Biochemist: The target is aspartate/glutamate leucyltransferase from Alphaproteobacteria.

Target sequence: MRHNPLHVGRFFFATPLLPCPYLPDRNERRVVSELVGRNANDHNSALTLAGYRRSHSIVYAPACPDCDACAALRIKVADFDWKRSWRRTMNANRDLTVTETGPTATSEQFELFAGYQSSRHAGGDMAKMNYFDYSSLVEDTPVDSYVTEFRDAGELVAVCLADRLRDGLSAVYSFFDPGGGRRSLGTLMILRLVEQAQARKLDHVYLGFWISGCAKMSYKSRFRPIETFTPEGWRLR

Starting minibinder: MKRKVKAGPLFPDLEMEVDDDKLVVYFREGDEEVILYPPPGVSDEEILRKFRRFLELTAKLFPVLKKFKIKQ

This is the structural model for those sequences.
Amino acid sequence: MRHNPLHVGRFFFATPLLPCPYLPDRNERRVVSELVGRNANDHNSALTLAGYRRSHSIVYAPACPDCDACAALRIKVADFDWKRSWRRTMNANRDLTVTETGPTATSEQFELFAGYQSSRHAGGDMAKMNYFDYSSLVEDTPVDSYVTEFRDAGELVAVCLADRLRDGLSAVYSFFDPGGGRRSLGTLMILRLVEQAQARKLDHVYLGFWISGCAKMSYKSRFRPIETFTPEGWRLR
Amino acid sequence: MKRKVKAGPLFPDLEMEVDDDKLVVYFREGDEEVILYPPPGVSDEEILRKFRRFLELTAKLFPVLKKFKIKQ
């Protein structure tokens, strides 16, 4: 039976309609709830199963009135297809030191974040964030979050913020040295999440939302097998 | 049954409409609308407090919500 969090003593808000930032001539709306209290971890796990994503102390999911293109996406870890290109990416990065820490922001992380944002998303809202805004993104979490740092001979080259869930790991936000092209650092971080989940015998790696018809997000569907969240539950894609 | 509720002096331009049968509350100001889905058994005062909290938490993520005016 699928858990339905709508009546577990919680408030849910639907935002006003806005033009969709991803698909032309569409309107977007989000349903939002606050993660608060001693049960925040359990609620984050339940709401992620129900197609929500976390940012700071809130979770949100699509509630677009005339569009079903946007869906939560997860990788099925037990059946993950370690194809040749994925194994090549892992082997090419064996020289990186990978460490897990608590959800603690550092100025070194912020310098990498700022470089990533200016290179890939210049003019966007995140490109305008100062260190305090960045530290809030990482540290203002009411749930079991962690940071994975990737270092090349001591130099920080990639960071992934993730949540530990009952059934898996959820990628909340990630960024990397845009000059590390041969390393495929964006791909590497997803592969490492799968590896972390396998080591913990977890079922899923959640990658936020996938939007059919949006080329920017098409890379997420390459990490097979995947499921997307539908009104009838999670379905293989 | 739908009913209109006075939102009080902190929200001078806000319309609040409660549908007790559907457990839904509509907050409207100008052309903008936020819909709240409360749990059963909460007071109108708690609903307003949660609406204020919602605006505070989400203004950076959803800038359109800054159009709702809270009197300082």

All structures and binding outcomes here are computed predictions, not measurements.

Are the binder edits Glu29Lys and Glu32Lys a help, a hindrance, or neither?

Structural biologist: A predicted help, so this variant becomes the template, the best design so far and the base for further edits. On the binder's fourth strand, Glu32 only grazes target Pro16, whereas Lys32 rests against it, perhaps using its longer hydrocarbon stem. Position 29, on the third strand, makes no steady contact either way, though neither edit can be credited alone.

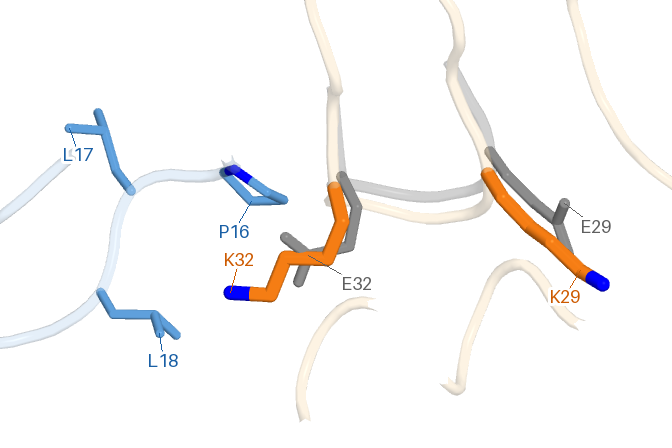
Glu32Lys and Glu29Lys with target Pro16, Leu17 and Leu18; old side chains are gray, new ones orange and target residues blue. Dashes in these pictures mark polar contacts in a single prediction; the discussion ignores those that don't recur across predictions.

Biochemist: Does Tyr37Ile with Phe51Leu help or hurt?

Structural biologist: It hurts badly in the prediction. Ile37 keeps the fourth strand's backbone hydrogen bond and packing with target Phe12, but loses tyrosine's contact with target Met1. Leu51, in the first helix, still meets target Phe13. The contacts change too little to explain the drop.

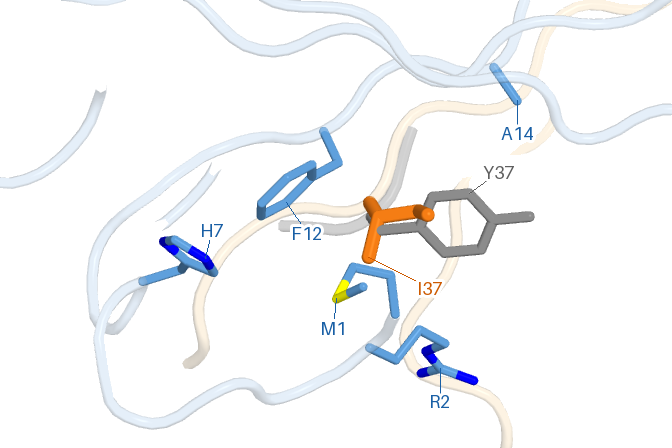
Tyr37Ile with target Met1, Phe12 and Ala14.

Biochemist: Give a verdict on Leu36Gly with Pro38Ile: tighter, looser, or the same?

Structural biologist: Tighter, as modelled, and both fourth-strand edits join the template. Leu36 lies against target Phe11 and Phe13, while glycine merely brushes Phe12 and Phe13. Ile38 keeps proline's contact with target Phe11. Binder Phe27 and Lys50 now reach target Phe13, so removing the leucine may let that ring settle against other side chains.

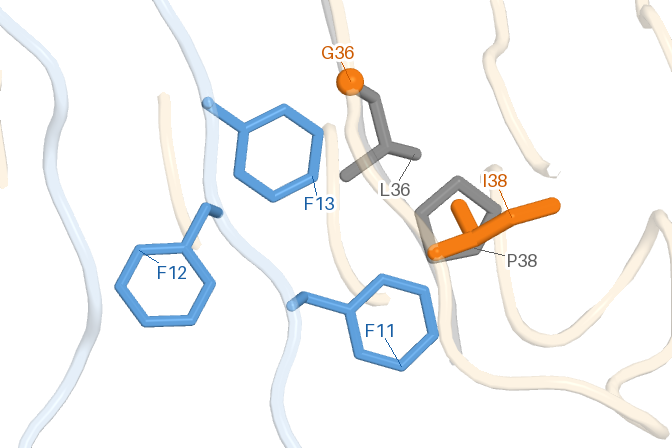
Leu36Gly and Pro38Ile with target Phe11, Phe12 and Phe13.

Biochemist: How would you describe the impact of Glu33Arg with Phe54Asn?

Structural biologist: Strongly negative, by prediction. In the template, Glu33 on the fourth strand skims target Ala14 through Pro16, and Phe54 in the first helix presses against target Phe13 and Val32. The variant cannot be placed reliably, so its contacts are unknown. A small polar asparagine plausibly suits that greasy patch poorly.

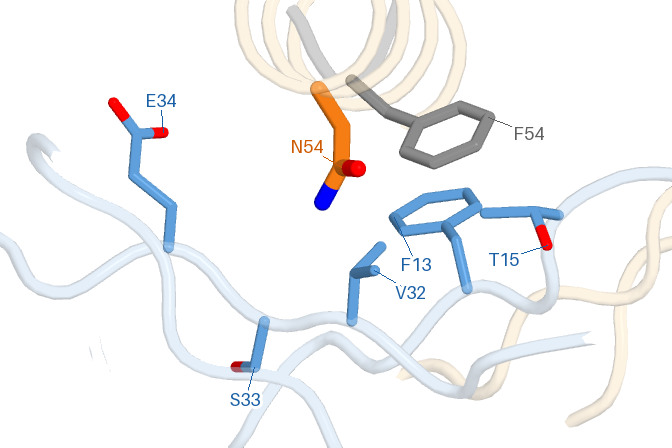
Phe54Asn with target Phe13, Thr15 and Val32.

Biochemist: Does binding rise after Pro39Gln and Thr58Leu?

Structural biologist: No, predicted binding falls steeply. The binder's loop residue Pro39 covers target Gly9, Arg10 and Phe11, and glutamine loses Phe11. In the first helix, Leu58 grazes target Thr15 and Ile58 instead of Val32 and Ile58. The binder shifts, its Phe62 leaving target Thr15 and Val32, and its Lys60 switching salt bridges from target Asp133 to Asp140.

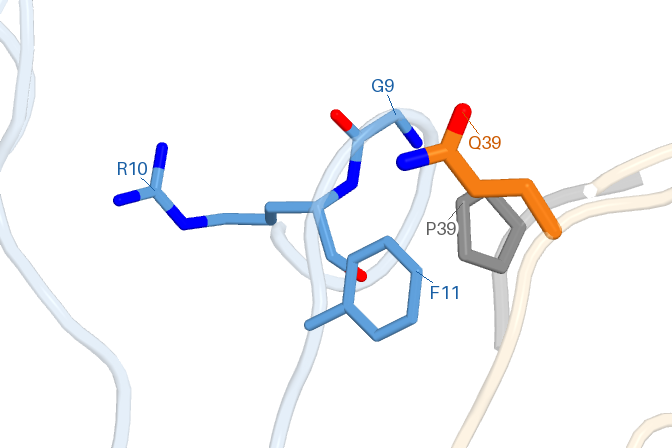
Pro39Gln with target Gly9, Arg10 and Phe11.

Biochemist: Should the variant with Leu61Phe and Phe62Val bind worse than the template?

Structural biologist: No, it is expected to bind about the same, and the template stays. Position 61, ending the first helix, trades target Ile58 for His56. In the following loop, Phe62 lies against target Thr15, Arg30 and Val32, while valine just brushes Thr15 and Leu18. Binder Lys60 also loses its salt bridge to target Asp133. The new ring may offset these losses.

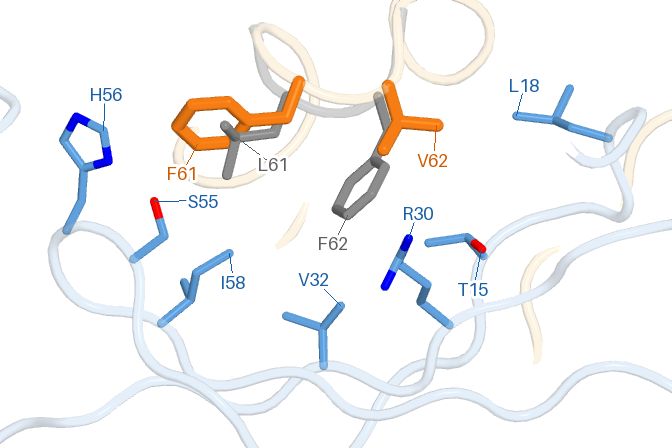
Phe62Val and Leu61Phe with target Thr15, Arg30, Val32, His56 and Ile58.

Biochemist: What is your verdict on Val34Met with Phe51Tyr: help, hindrance, or neither?

Structural biologist: A large predicted hindrance. On the fourth strand, Met34 keeps target Pro16 but loses Phe13, which the binder's Tyr51 now hardly reaches. Binder Lys32 and Val64 also lose target Pro16. The longer chain or the added hydroxyl may disturb a snug nonpolar fit.

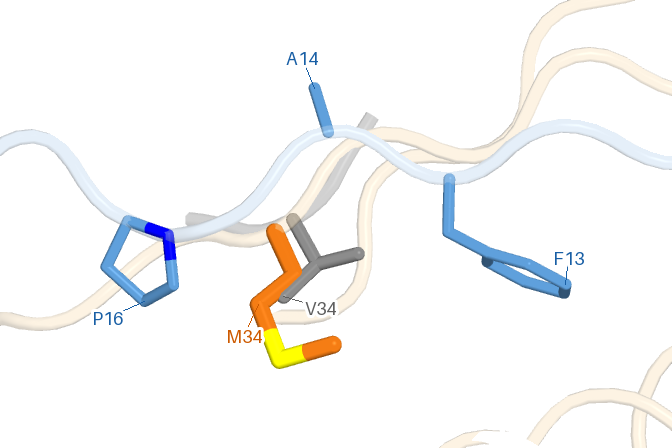
Val34Met with target Phe13, Ala14 and Pro16.

Biochemist: Do Pro39Tyr and Ile47Met help or hurt?

Structural biologist: They hurt, according to the prediction. Tyr39 keeps proline's partners, and Met47 in the first helix turns a glancing contact with target Phe11 into packing. Binder Tyr37 gains target Ala14, while binder Phe27 loses target Phe13. These contacts don't readily explain the decline.

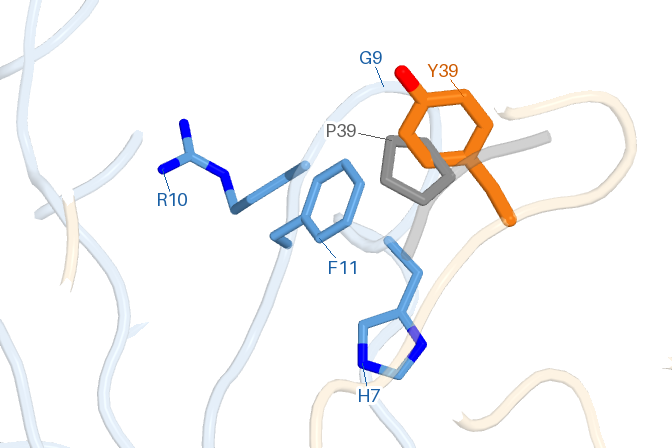
Pro39Tyr with target His7, Gly9, Arg10 and Phe11.

Biochemist: Tighter, looser, or the same with Pro39Arg and Leu61Thr?

Structural biologist: Looser, as computed. Arg39 loses target Arg10 and only skims Gly9 and Phe11. Thr61 retains target Ile58, and binder Tyr37 gains target Phe13 and Ala14. A flexible, positive side chain near the target's arginine may be a poor substitute for rigid proline.

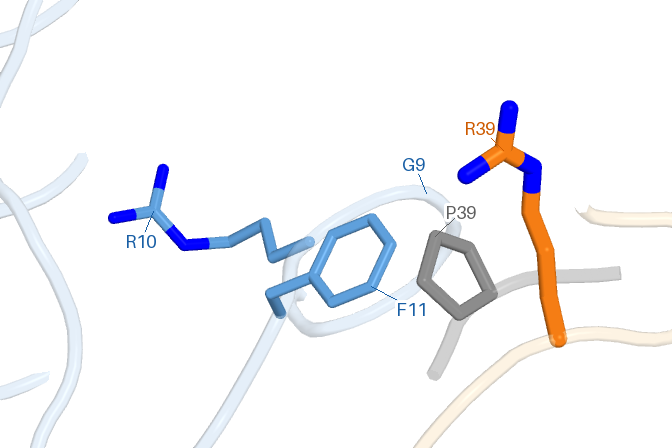
Pro39Arg with target Gly9, Arg10 and Phe11.

Biochemist: What impact do Lys32Leu and Phe62Leu have?

Structural biologist: Negligible, the prediction suggests, so neither is kept. Leu32 meets target Pro16 as lysine does, consistent with a nonpolar contact. Leu62 holds target Thr15 but loses Arg30 and Val32, while binder Leu61 and Val64 lose target Ile58 and Pro16, respectively. The ring at 62 seems dispensable in this pairing.

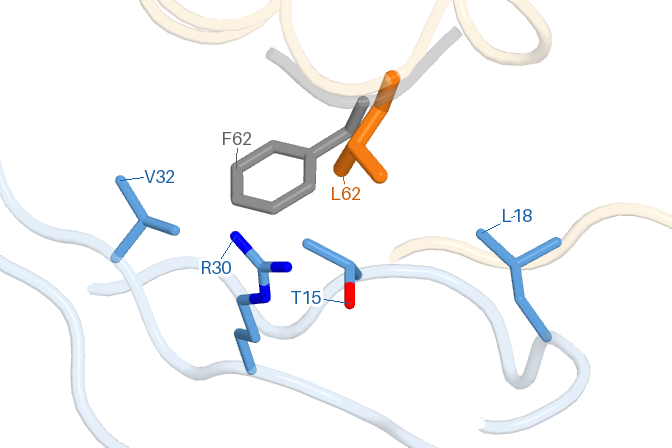
Phe62Leu with target Thr15, Leu18, Arg30 and Val32.

Biochemist: Determine whether binding rises after Phe27His and Val64Ala.

Structural biologist: No, it is predicted to fall sharply. On the third strand, His27 gives up phenylalanine's contact with target Phe13, which binder Lys50 also loses. In the second helix, Ala64 keeps target Leu18 but loses Pro16. A more polar ring and a shorter side chain probably weaken separate hydrophobic patches.

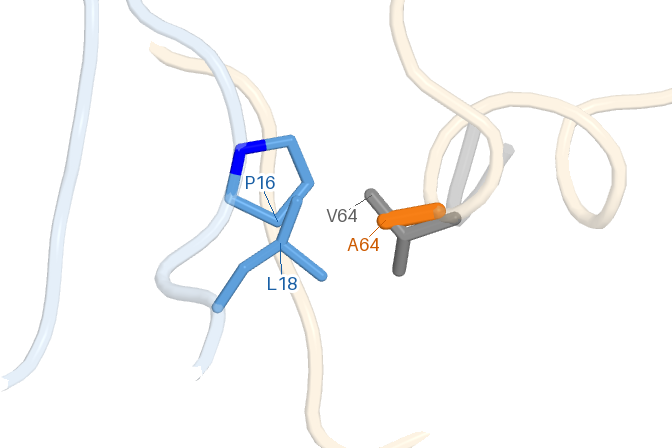
Val64Ala with target Pro16 and Leu18.

Biochemist: Should Pro39Tyr with Phe62Leu bind worse than the template?

Structural biologist: Yes, far worse in the prediction. Tyr39 keeps target Gly9 and Phe11 but loses Arg10, and Leu62 keeps target Thr15 and Arg30 but loses Val32. Binder Ile47 gains target Phe11. Since Leu62 is tolerated alongside Leu32, suspicion falls on losing the proline, or on the combination.

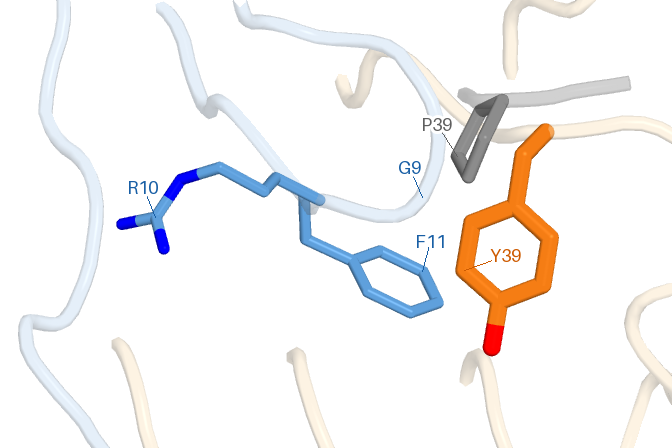
Pro39Tyr with target Gly9, Arg10 and Phe11.

Biochemist: Are Glu33Lys and Arg53Glu a help, a hindrance, or neither?

Structural biologist: A major hindrance, as modelled. Arg53, in the first helix, packs against target Glu34 and forms a salt bridge with it. Glutamate there brings negative charges together instead, so repulsion is a likely contributor. Lys33 also loses the light contacts with target Ala14 through Pro16, and the binder changes position.

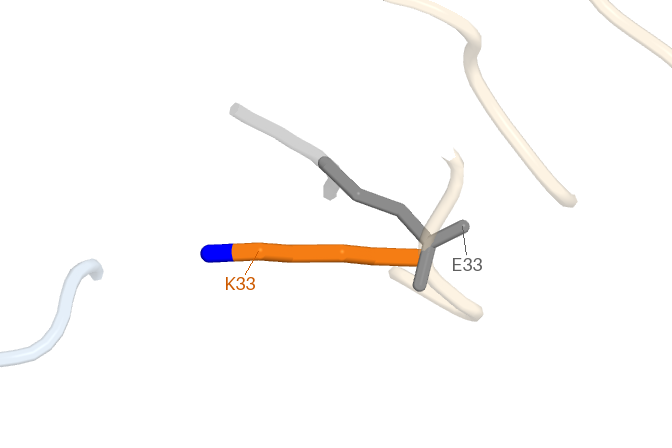
Glu33Lys, with the old binder laid onto the new pose and no target residue near enough to draw.

Biochemist: Does Glu33Asn with Phe62Leu help or hurt?

Structural biologist: It hurts predicted binding. Asn33 still brushes target Thr15 and Pro16, but the binder moves and its Leu62 has no steady partner. Binder Phe27 loses target Phe13, and binder Lys32 and Val64 lose target Pro16. The cost may lie in this wider loosening.

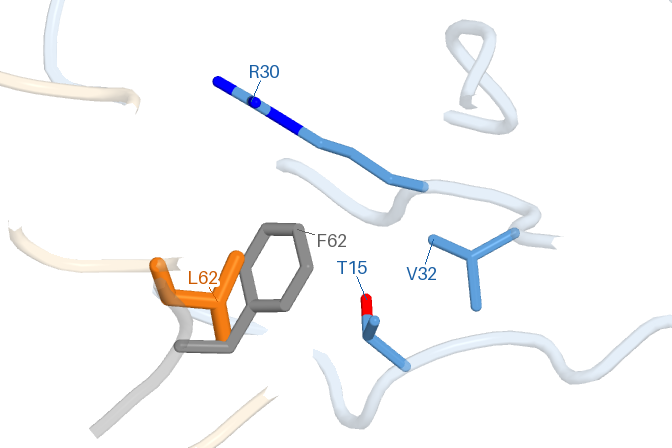
Phe62Leu with target Thr15, Arg30 and Val32.

Biochemist: Your verdict on Lys50Met with Leu65Arg: tighter, looser, or the same?

Structural biologist: Looser, by prediction. Met50, in the first helix, preserves lysine's packing with target Phe11 and Phe13. In the second helix, Arg65 loses leucine's hold on target Pro16, perhaps because a charged group suits that nonpolar ring poorly. The binder shifts, and its Glu46, Phe62 and Val64 lose target Phe11, Thr15 and Leu18, respectively.

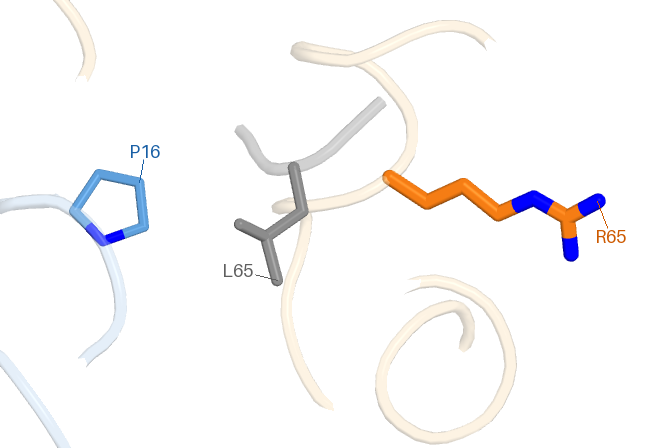
Leu65Arg with target Pro16.

Biochemist: How would you describe the impact of Lys6Glu with Thr58Ser?

Structural biologist: Positive, the prediction says, and both enter the template. Loop position 6 has no steady target contact either way, and Ser58 grazes target Val32 and Ile58 as threonine does. Elsewhere, binder Leu61 moves from target Ile58 to Tyr60, binder Phe68 gains target Pro16, and binder Phe27 loses target Phe13. The smaller serine may let its neighbours resettle, but the edited residues' own contacts don't explain the gain.

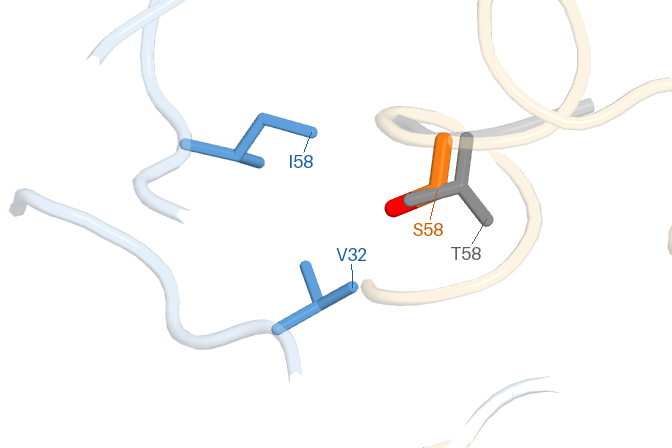
Thr58Ser with target Val32 and Ile58.

Biochemist: Does binding rise after Val34Tyr and Phe62Leu?

Structural biologist: No, computed binding drops a long way. Tyr34 keeps target Pro16 but loses Phe13, as methionine does, which suggests limited room. Leu62 loses all the ring's target partners, now including Tyr60. The binder shifts, regaining its Phe27 contact with target Phe13 and its Leu61 contact with target Ile58, but its Val64 and Leu65 leave the target's Pro16 patch.

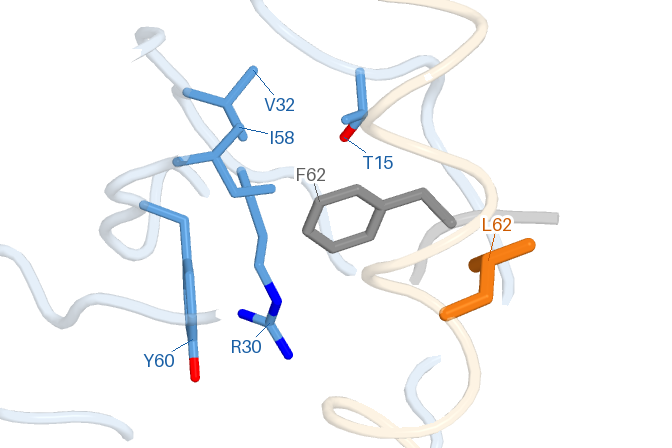
Phe62Leu with target Thr15, Arg30, Val32 and Tyr60.

Biochemist: Should the variant with Glu33Asp and Phe62Asn bind worse than the template?

Structural biologist: Yes, it is expected to bind much worse. Asp33 gains a salt bridge to target Arg29, but polar Asn62 keeps none of phenylalanine's contacts, and binder Val64 loses target Pro16. The lost packing seems to outweigh both the bridge and new contacts such as binder Phe54 with target Thr15.

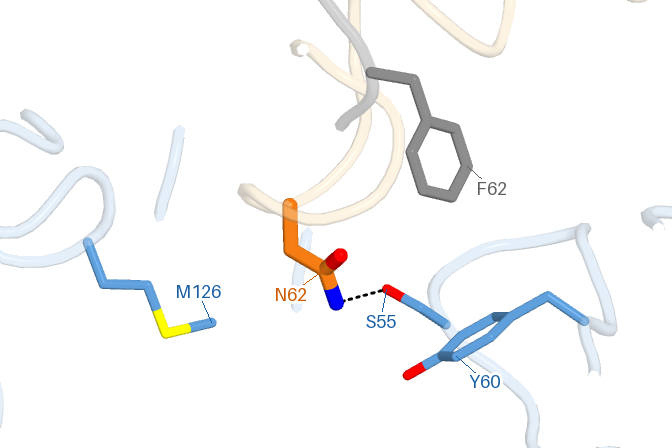
Phe62Asn with target Ser55, Tyr60 and Met126, the old binder laid onto the new pose.

Biochemist: Which design is best overall?

Structural biologist: The template carrying Lys6Glu, Glu29Lys, Glu32Lys, Leu36Gly, Pro38Ile and Thr58Ser. It is predicted to bind far better than the start, with a confidently modelled interface.

Final sequence: MKRKVEAGPLFPDLEMEVDDDKLVVYFRKGDKEVIGYIPPGVSDEEILRKFRRFLELSAKLFPVLKKFKIKQ

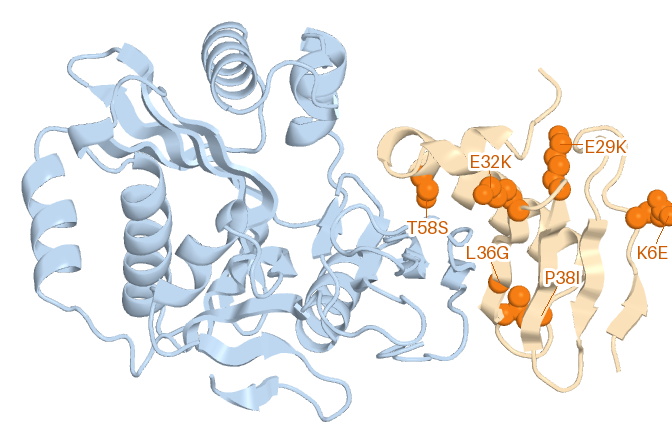
The final complex, with the target pale blue, the binder pale orange and side chains that differ from the start as orange spheres.

Biochemist: What does this target want from a binder?

Structural biologist: The predictions favor a paired strand surrounded by nonpolar packing. Binder Ile35 and Tyr37 make backbone hydrogen bonds to target Ala14 and Phe12. Binder Ile38 and a rigid Pro39 cover target Phe11, while a compact Val34 and aromatic Phe51 and Phe54 surround target Phe13. Binder Lys32 and hydrophobic Val64, Leu65 and Phe68 gather on target Pro16. Positive Arg53 and Lys60 on the binder pair with target Glu34 and Asp133. Small residues appear to suit binder positions 36 and 58, and phenylalanine is the safest choice at 62, although valine or leucine is tolerated in some pairings.

Because the edits come in pairs, each preference is an inference. With that caveat, the predictions favor keeping the binder's Pro39 and Glu33, and avoiding bulk at 34, negative charge at 53, a shorter side chain at 64, and polar replacements at 27, 54, 62 and 65.